How does a binder grip a surface where greasy side chains lie among charged ones? The target, a bacterial zinc finger DksA/TraR C4-type domain-containing protein, poses this problem on a largely helical face, where covering nonpolar patches means approaching charges that need either water or a partner. The binder is a nanobody. Every structure here, and every gain, loss or lack of change in binding, is estimated by computation and not measured.

Target sequence: MLDKKKIKEKLETERDVLLEELRDMGKLNTDTGEWEATPEVLDAPEADQNDMADRFEDFEARSSMIKTLEPRLNNILRALKGLNRESFGKCEVCKKTIEMDRLEINPAARTCKEHLK

Starting nanobody: QVQLQESGGGLVQAGGSLRLSCTTSGFTSSIRKISWFRQAPGEEREFVGAIFVSGGRTDYADSVKGRFTISRDNAKNTFYLQMNSLKTEDTAVYYCAAVVIRTLDPGEIVPGRYWGQGTQVTVSS

Predicted starting complex, target first:
């Protein structure tokens, strides 16, 4: 049995985790619609070279993580937007109902197991 | 699934030190980041610091920079929060959290965050 309330709660929980991670690493650029890592501002004017190198490596790591997480955020938001549509929980390929155990693992699934990929 | 257990909390005088531990189990090879958070009564949960498992880089909240250090043991199952120069405002329940990155479906990378149960740290004046 498809439980929209459970699906919505899972999607909202994951959305909130994603947003927290993204906000800790960067900001949404409203001009581009993309998340971007924020450069770290130095606390002291005399930070040594090791601190500077660590901050550059951290910036690159945060930028890479943002690019990894953005697609999932977009997929979660699309799934939340579609919860009340007639097509909710239907495979986009064959239009059959997506398996409940698949939706429990991936509440944003767009295809049934047969059409996965 | 990743499980987390904090330990090492307790009562300490201001100016003192404590070391918290976060022991991880389960699918620990999928952990990308370990973070420490804290929550004082009546307040929102506050980020304390994080360590990226790959590369060992760390990040800290301004309120704890220079006083707190996050590290990992050689067995890679335990992460530490070393808290030095403790102040009464550091009193809180401290939580560790893991961010796990998994491939859920082909081409679909998803994060998950898992929390420990927390350990109380009380700093007396």
């Amino acid at each position: 049995m498809l439980d929209k309330k459970k699906i919505k709660e899972k999607l909202e929980t994951e959305r909130d985790v994603l947003l927290e991670e993204l906000r800790d690493m960067g900001k949404l650029n409203t001009d581009t619609g993309e998340w971007e890592a924020t450069p770290e501002v130095l606390d002291a004017p005399e930070a040594d070279q090791n601190d500077m190198a660590d901050r550059f490596e951290d910036f690159e790591a945060r930028s890479s993580m943002i690019k990894t997480l953005e697609p999932r955020l977009n997929n979660i938001l699309r799934a939340l937007k579609g919860l009340n549509r007639e097509s909710f929980g239907k495979c986009e390929v064959c239009k059959k109902t997506i398996e409940m155990d698949r939706l429990e693992i991936n509440p944003a699934a767009r295809t049934c197991k047969e059409h996965l990929k | 699934q990743v499980q987390l257990q904090e330990s090492g909390g307790g009562l300490v005088q201001a100016g003192g030190s404590l070391r918290l531990s976060c022991t991880t189990s389960g699918f620990t090879s999928s952990i990308r980041k370990i973070s420490w958070f804290r929550q004082a009564p009546g307040e929102e949960r506050e980020f304390v610091g994080a360590i990226f498992v790959s590369g060992g880089r760390t990040d800290y909240a301004d309120s704890v920079k220079g006083r707190f250090t996050i590290s990992r043991d050689n067995a890679k199952n335990t992460f530490y929060l070393q808290m030095n120069s403790l102040k009464t405002e550091d009193t809180a329940v401290y939580y560790c959290a893991a961010v796990v990155i998994r491939t859920l479906d082909p081409g679909e990378i998803v994060p998950g965050r898992y929390w420990g149960q927390g350990t109380q740290v009380t700093v007396s004046s």

Residues are numbered sequentially along each chain, not by an antibody scheme. Of the nanobody's three binding loops, CDR3 makes most of the starting contacts, lying against target V17, L18, T68 and I105 and forming salt bridges with target E20, R72 and R102. CDR1 reaches target E21, and CDR2 meets target D58. Each trial makes one replacement in the baseline, the best design so far, and is compared with it.

Problem: What does P106->S do in the nanobody's CDR3?

Solution: It is predicted to strengthen binding, and S106 enters the baseline. Proline rests against target L116, whereas serine only grazes target N106 and K117. Binder L104 also leaves target I105, and binder E108 loses its hydrogen bond to target N106. These losses do not explain the gain, though removing proline's ring may let the loop settle more comfortably.

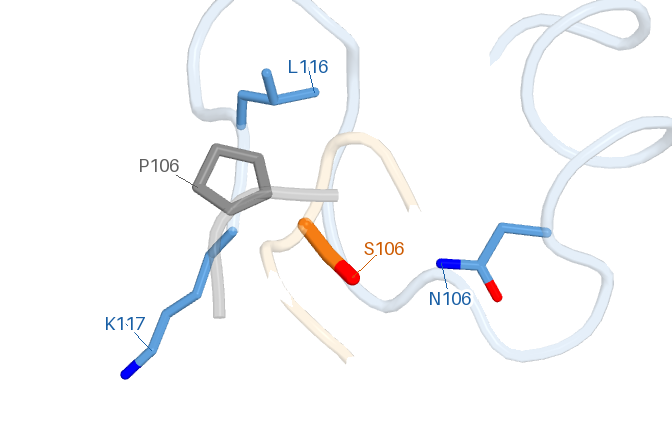
P106->S is shown with the old side chain gray, the new one orange, and target N106, L116 and K117 blue. The close-ups each come from a single predicted structure, whose polar contacts are dashed; the text follows the consensus of the predictions, so the two can differ.

Problem: In CDR1, R32->K exchanges one positive side chain for another. Does it matter?

Solution: Binding is predicted to weaken, so R32 stays. Arginine forms a salt bridge with target E21 and touches M25, while lysine lies against target M65. The nanobody shifts, binder D105 loses its bridge to target R102, and binder E108 switches from target R72 to R102. The cost may come from this wider rearrangement, which keeping the charge does not prevent.

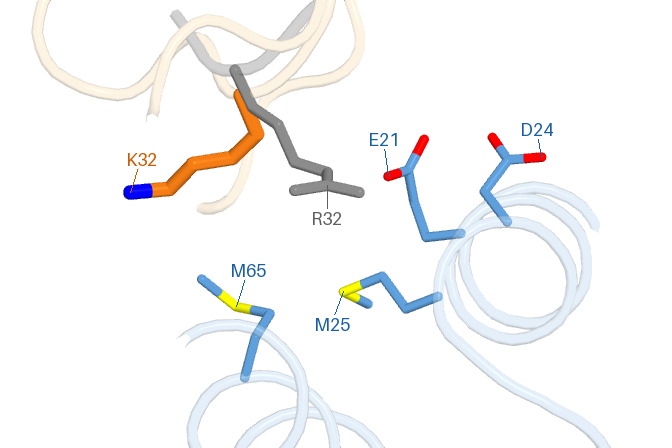
R32->K is shown with target E21, D24, M25 and M65.

Problem: What follows when E108->K reverses a charge in CDR3?

Solution: The replacement is predicted to weaken binding greatly and is dropped. Glutamate lies against target R72, forms a salt bridge with it and hydrogen-bonds to target N75. With lysine, the nanobody cannot be placed reliably, so its contacts are unknown. A likely cause is repulsion where the target presents R72 and R102.

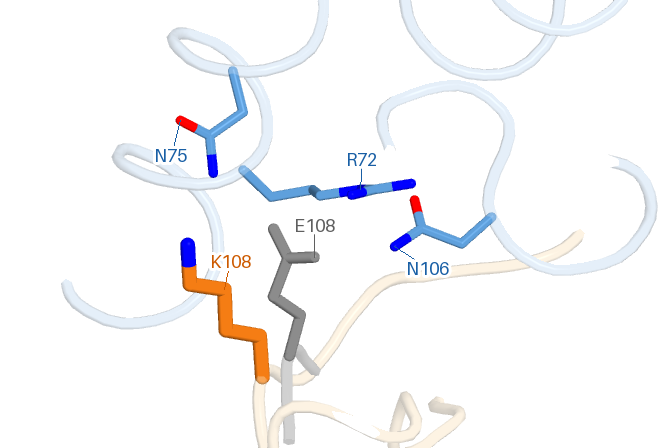
E108->K is shown with target R72, N75 and N106.

Problem: How does G56->L, which adds a branched side chain to CDR2, fare?

Solution: Predicted binding is about the same, and the baseline stands. Glycine has no stable partner, and leucine only brushes target D54, an acid with little nonpolar surface to offer. Binder R57 also moves near the similarly charged target R62.

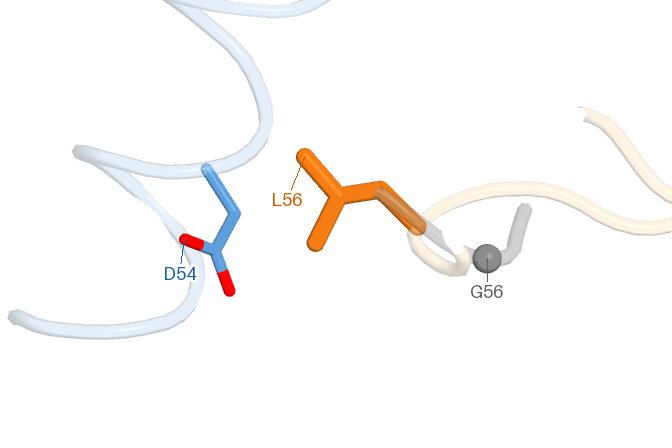
G56->L is shown near target D54, with the old binder laid onto the new pose.

Problem: What happens when R32->H puts a ring into CDR1?

Solution: Little change in binding is predicted, and R32 remains. Like lysine, histidine trades target E21 and M25 for M65, so losing the arginine's salt bridge cannot alone explain the lysine result. Here binder R113 gains a bridge to target E21, which may compensate.

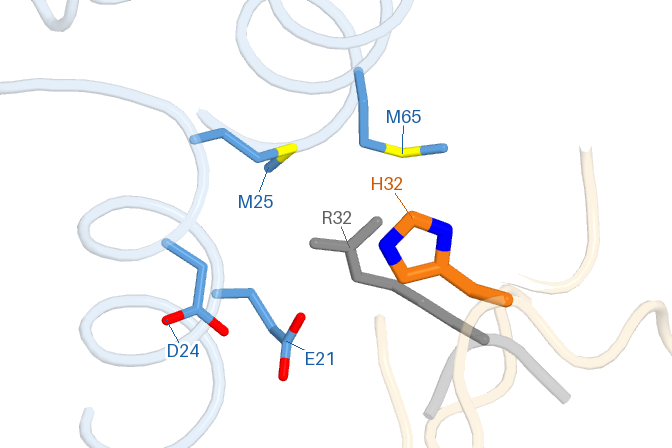
R32->H appears beside target E21, D24, M25 and M65.

Problem: What comes of enlarging a CDR2 aromatic with F52->W?

Solution: The computed effect on binding is neutral, so F52 is kept. Either ring lies against target D24, and the larger one finds no additional partner.

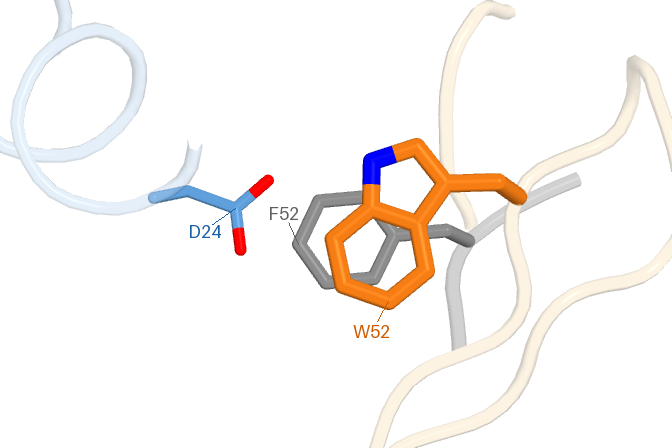
F52->W appears beside target D24.

Problem: How does CDR3 respond to D105->P?

Solution: Binding is expected to stay roughly level, leaving the baseline as it is. Aspartate forms a salt bridge with target R102 and touches L116, while proline holds no lasting contact. The pose changes, and binder E108 loses its bonds to target R72 and N75. Binder I101 and L104 meet target L69 and I105, respectively, so nonpolar packing may offset the polar losses.

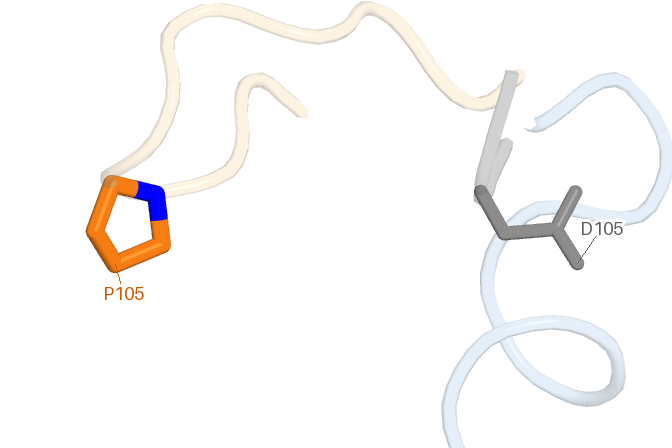
D105->P is shown with the old binder laid onto the new pose and no target residue near enough to draw.

Problem: R57->F turns a CDR2 charge into an aromatic ring. What is the result?

Solution: It is predicted neither to strengthen nor to weaken binding appreciably, and R57 stays. Arginine only skims target D24, and phenylalanine finds no regular partner. As the nanobody moves, binder I101 gains target L69 while binder D105 loses its bridge to target R102, among other exchanges that may cancel out.

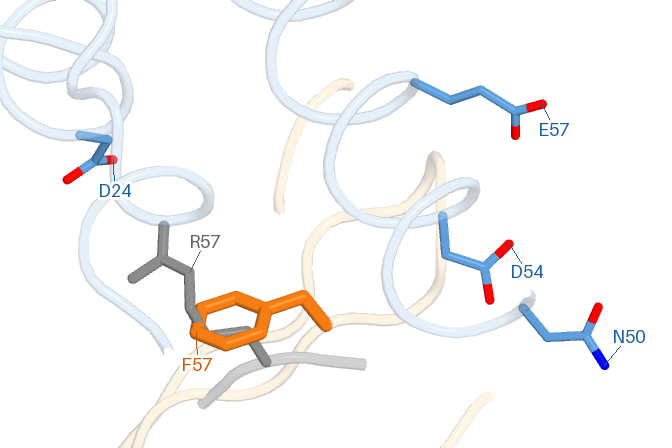
R57->F is shown with target D24, N50, D54 and E57.

Problem: What does adding an amide to CDR2 through G55->N do?

Solution: Modelled binding hardly changes, so G55 remains. Glycine makes no consistent contact, whereas asparagine hydrogen-bonds to target D58. Such a bond may merely replace those both groups make with water.

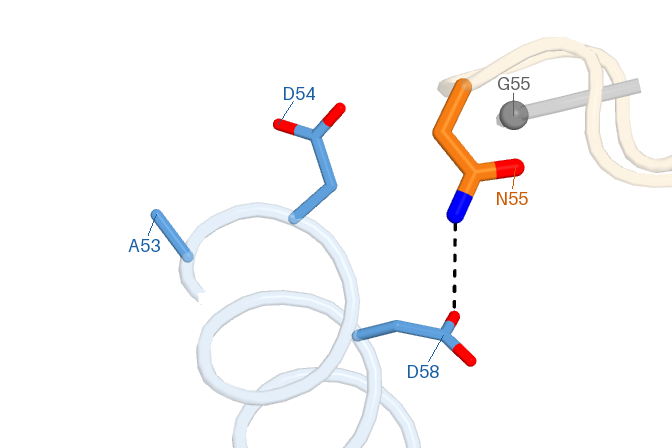
G55->N is shown with target A53, D54 and D58.

Problem: How does an extra positive charge in CDR2, S54->R, affect the design?

Solution: Predicted binding holds steady, as does the baseline. Neither side chain engages the target consistently, though binder D59 moves near the like-charged target D24. An unpaired arginine seems to add little, despite the target's many acids.

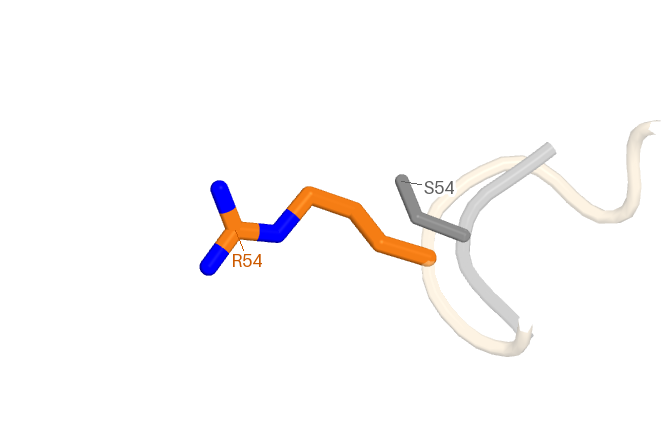
S54->R is shown with no target residue close enough to draw.

Problem: What about a negative charge in the same loop, T58->E?

Solution: No clear difference in binding is computed, and T58 is retained. Binder D59 again approaches target D24, but neither threonine nor glutamate has a stable target partner, which probably explains the tolerance.

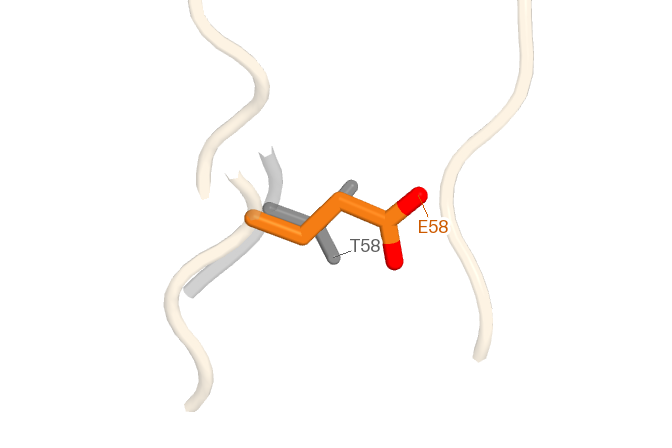
T58->E is shown with the old binder overlaid on the new pose and no target residue within drawing range.

Problem: What happens when V110->R brings a long, charged side chain into CDR3?

Solution: This is predicted to weaken binding, so the baseline keeps V110. Valine sits against target R72. Arginine instead forms a salt bridge with target E14 and a hydrogen bond to the backbone of target I105. These bonds may not repay the lost packing and the cost of bringing a positive charge near target R72.

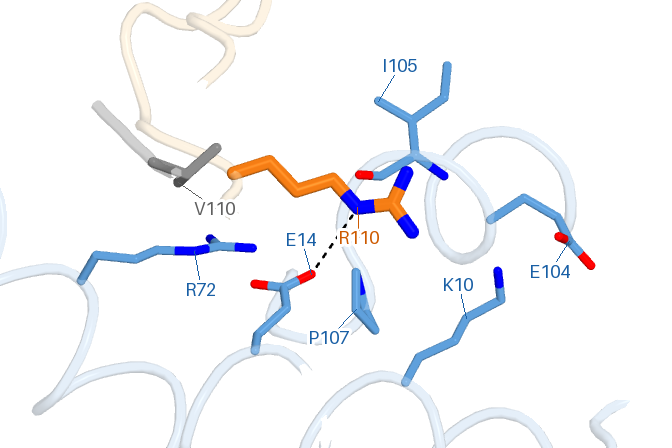
V110->R is shown among target K10, E14, R72, E104, I105 and P107.

Problem: Does R102->I, in the nanobody's CDR3, make a difference?

Solution: It leaves predicted binding much as before and is not carried forward. Neither residue keeps contact with the target, suggesting that this charge contributes little. Elsewhere, binder R57 draws near target R62 without evident cost.

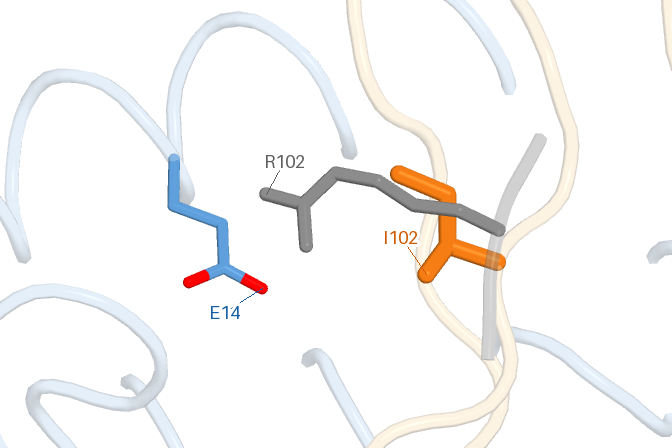
Binder R102->I is shown with target E14.

Problem: How does CDR2 take a bulky nonpolar residue, G55->I?

Solution: The prediction is essentially unchanged binding, and G55 stays. Isoleucine leans on target D58, where glycine has no firm contact. Since asparagine reaches the same acid with the same outcome, touching it from here appears to be worth little.

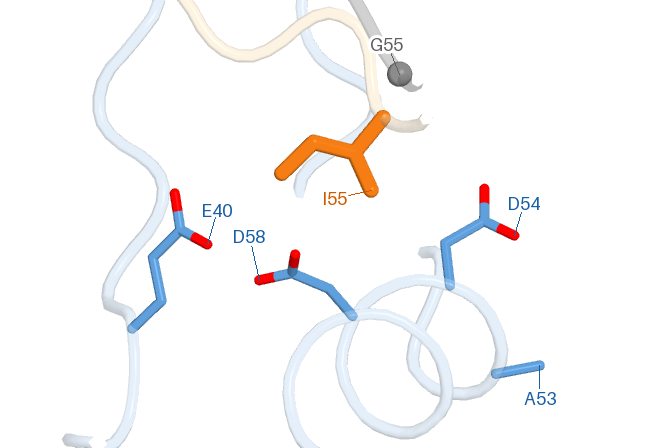
G55->I is shown with target E40, A53, D54 and D58.

Problem: What is the effect of L104->Y in CDR3?

Solution: Tyrosine is predicted to weaken binding, and L104 is kept. Leucine touches target N106, while tyrosine lies against target R72, I105 and N106 and hydrogen-bonds to E14. The richer contacts do not explain the loss, but the nanobody also moves, perhaps accommodating the ring at the expense of overall fit.

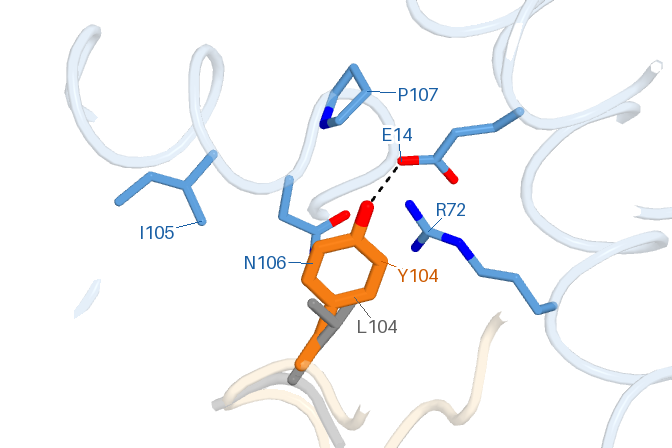
L104->Y is shown among target E14, R72, I105, N106 and P107.

Problem: What does P111->A, which removes a backbone ring from CDR3, do?

Solution: It is predicted to strengthen binding greatly, and A111 joins S106 in the baseline. Proline rests on target V17 and L18. Alanine sits against target E14 and L18, and its backbone hydrogen-bonds to E14. Proline lacks the amide hydrogen needed to donate such a bond, a plausible reason for the gain. The pose also shifts, which may contribute: binder V99 and K33 settle against target V17 and E21, respectively, while binder R32, F52 and L104 give up packing against target M25, D24 and N106.

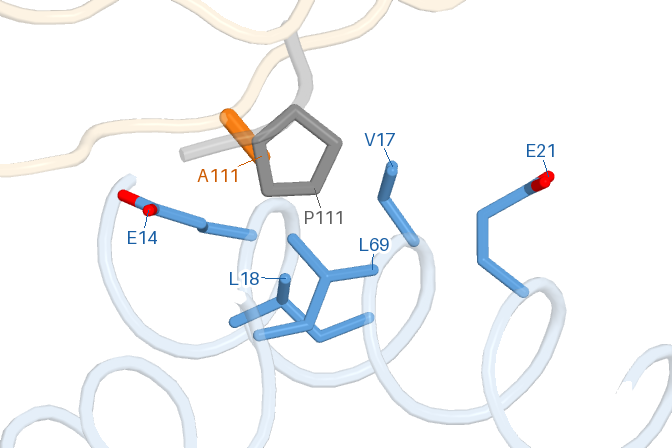
P111->A is shown with target E14, V17, L18, E21 and L69.

Problem: I101->L moves a side-chain branch in CDR3. How does it fare?

Solution: The replacement is predicted to weaken binding, so I101 stays. Isoleucine contacts target L69, and leucine reaches both M65 and L69, but binder K33 no longer lies against target E21. The different branching may disturb the neighbouring fit.

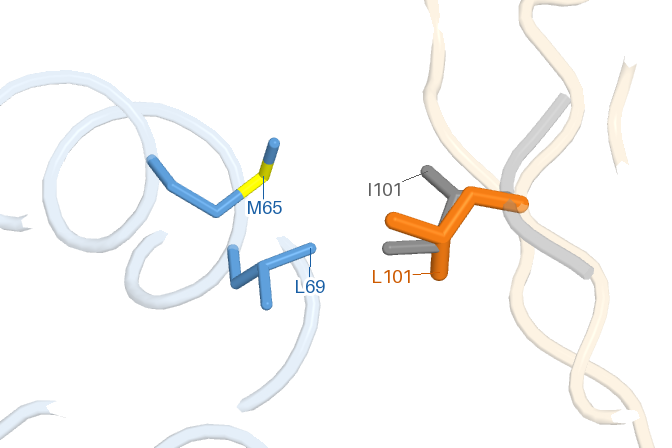
I101->L is shown with target M65 and L69.

The best design overall carries P106->S/P111->A and is predicted to bind far more strongly than the start.

Its sequence: QVQLQESGGGLVQAGGSLRLSCTTSGFTSSIRKISWFRQAPGEEREFVGAIFVSGGRTDYADSVKGRFTISRDNAKNTFYLQMNSLKTEDTAVYYCAAVVIRTLDSGEIVAGRYWGQGTQVTVSS

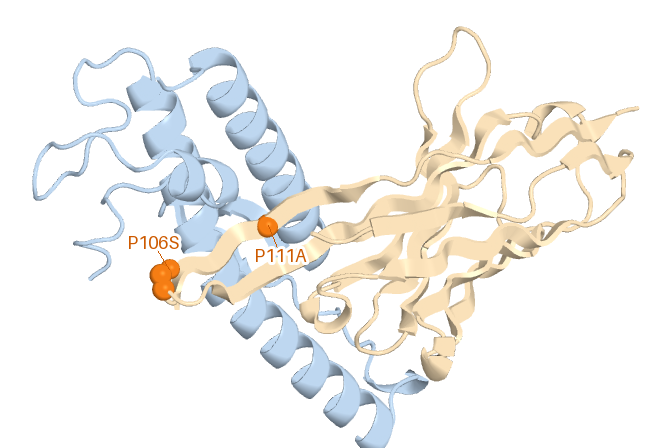
The whole final complex shows the target in pale blue, the binder in pale orange, and the side chains of P106->S/P111->A as orange spheres.

For this target, the predictions favor a CDR3 that covers the site with small to medium nonpolar side chains. In the best design, binder V99 meets target V17, I101 meets target L69, L104 meets target I105, I109 meets target T68, and V110 lies against target R72 and N106. Alanine is strongly favored over proline at binder position 111, where it touches target L18 and offers a backbone amide to target E14. Serine is favored over proline at position 106, which ends up against target L116.

Around this core, the predictions favor complementary charges. Binder R32, K33, R57 and R113 face the acidic stretch of target E20, E21 and D24, although R57 is replaceable and R32 tolerates histidine in the baseline tested. Binder E108 pairs with target R102 and hydrogen-bonds to target N106.

The predictions argue most strongly against a positive charge at binder position 108, and also against lysine at 32, leucine at 101, tyrosine at 104 and arginine at 110. The CDR2 replacements tried make little difference. Overall, they favor a well-fitting CDR3 with matched charges over side chains that simply reach more of the target.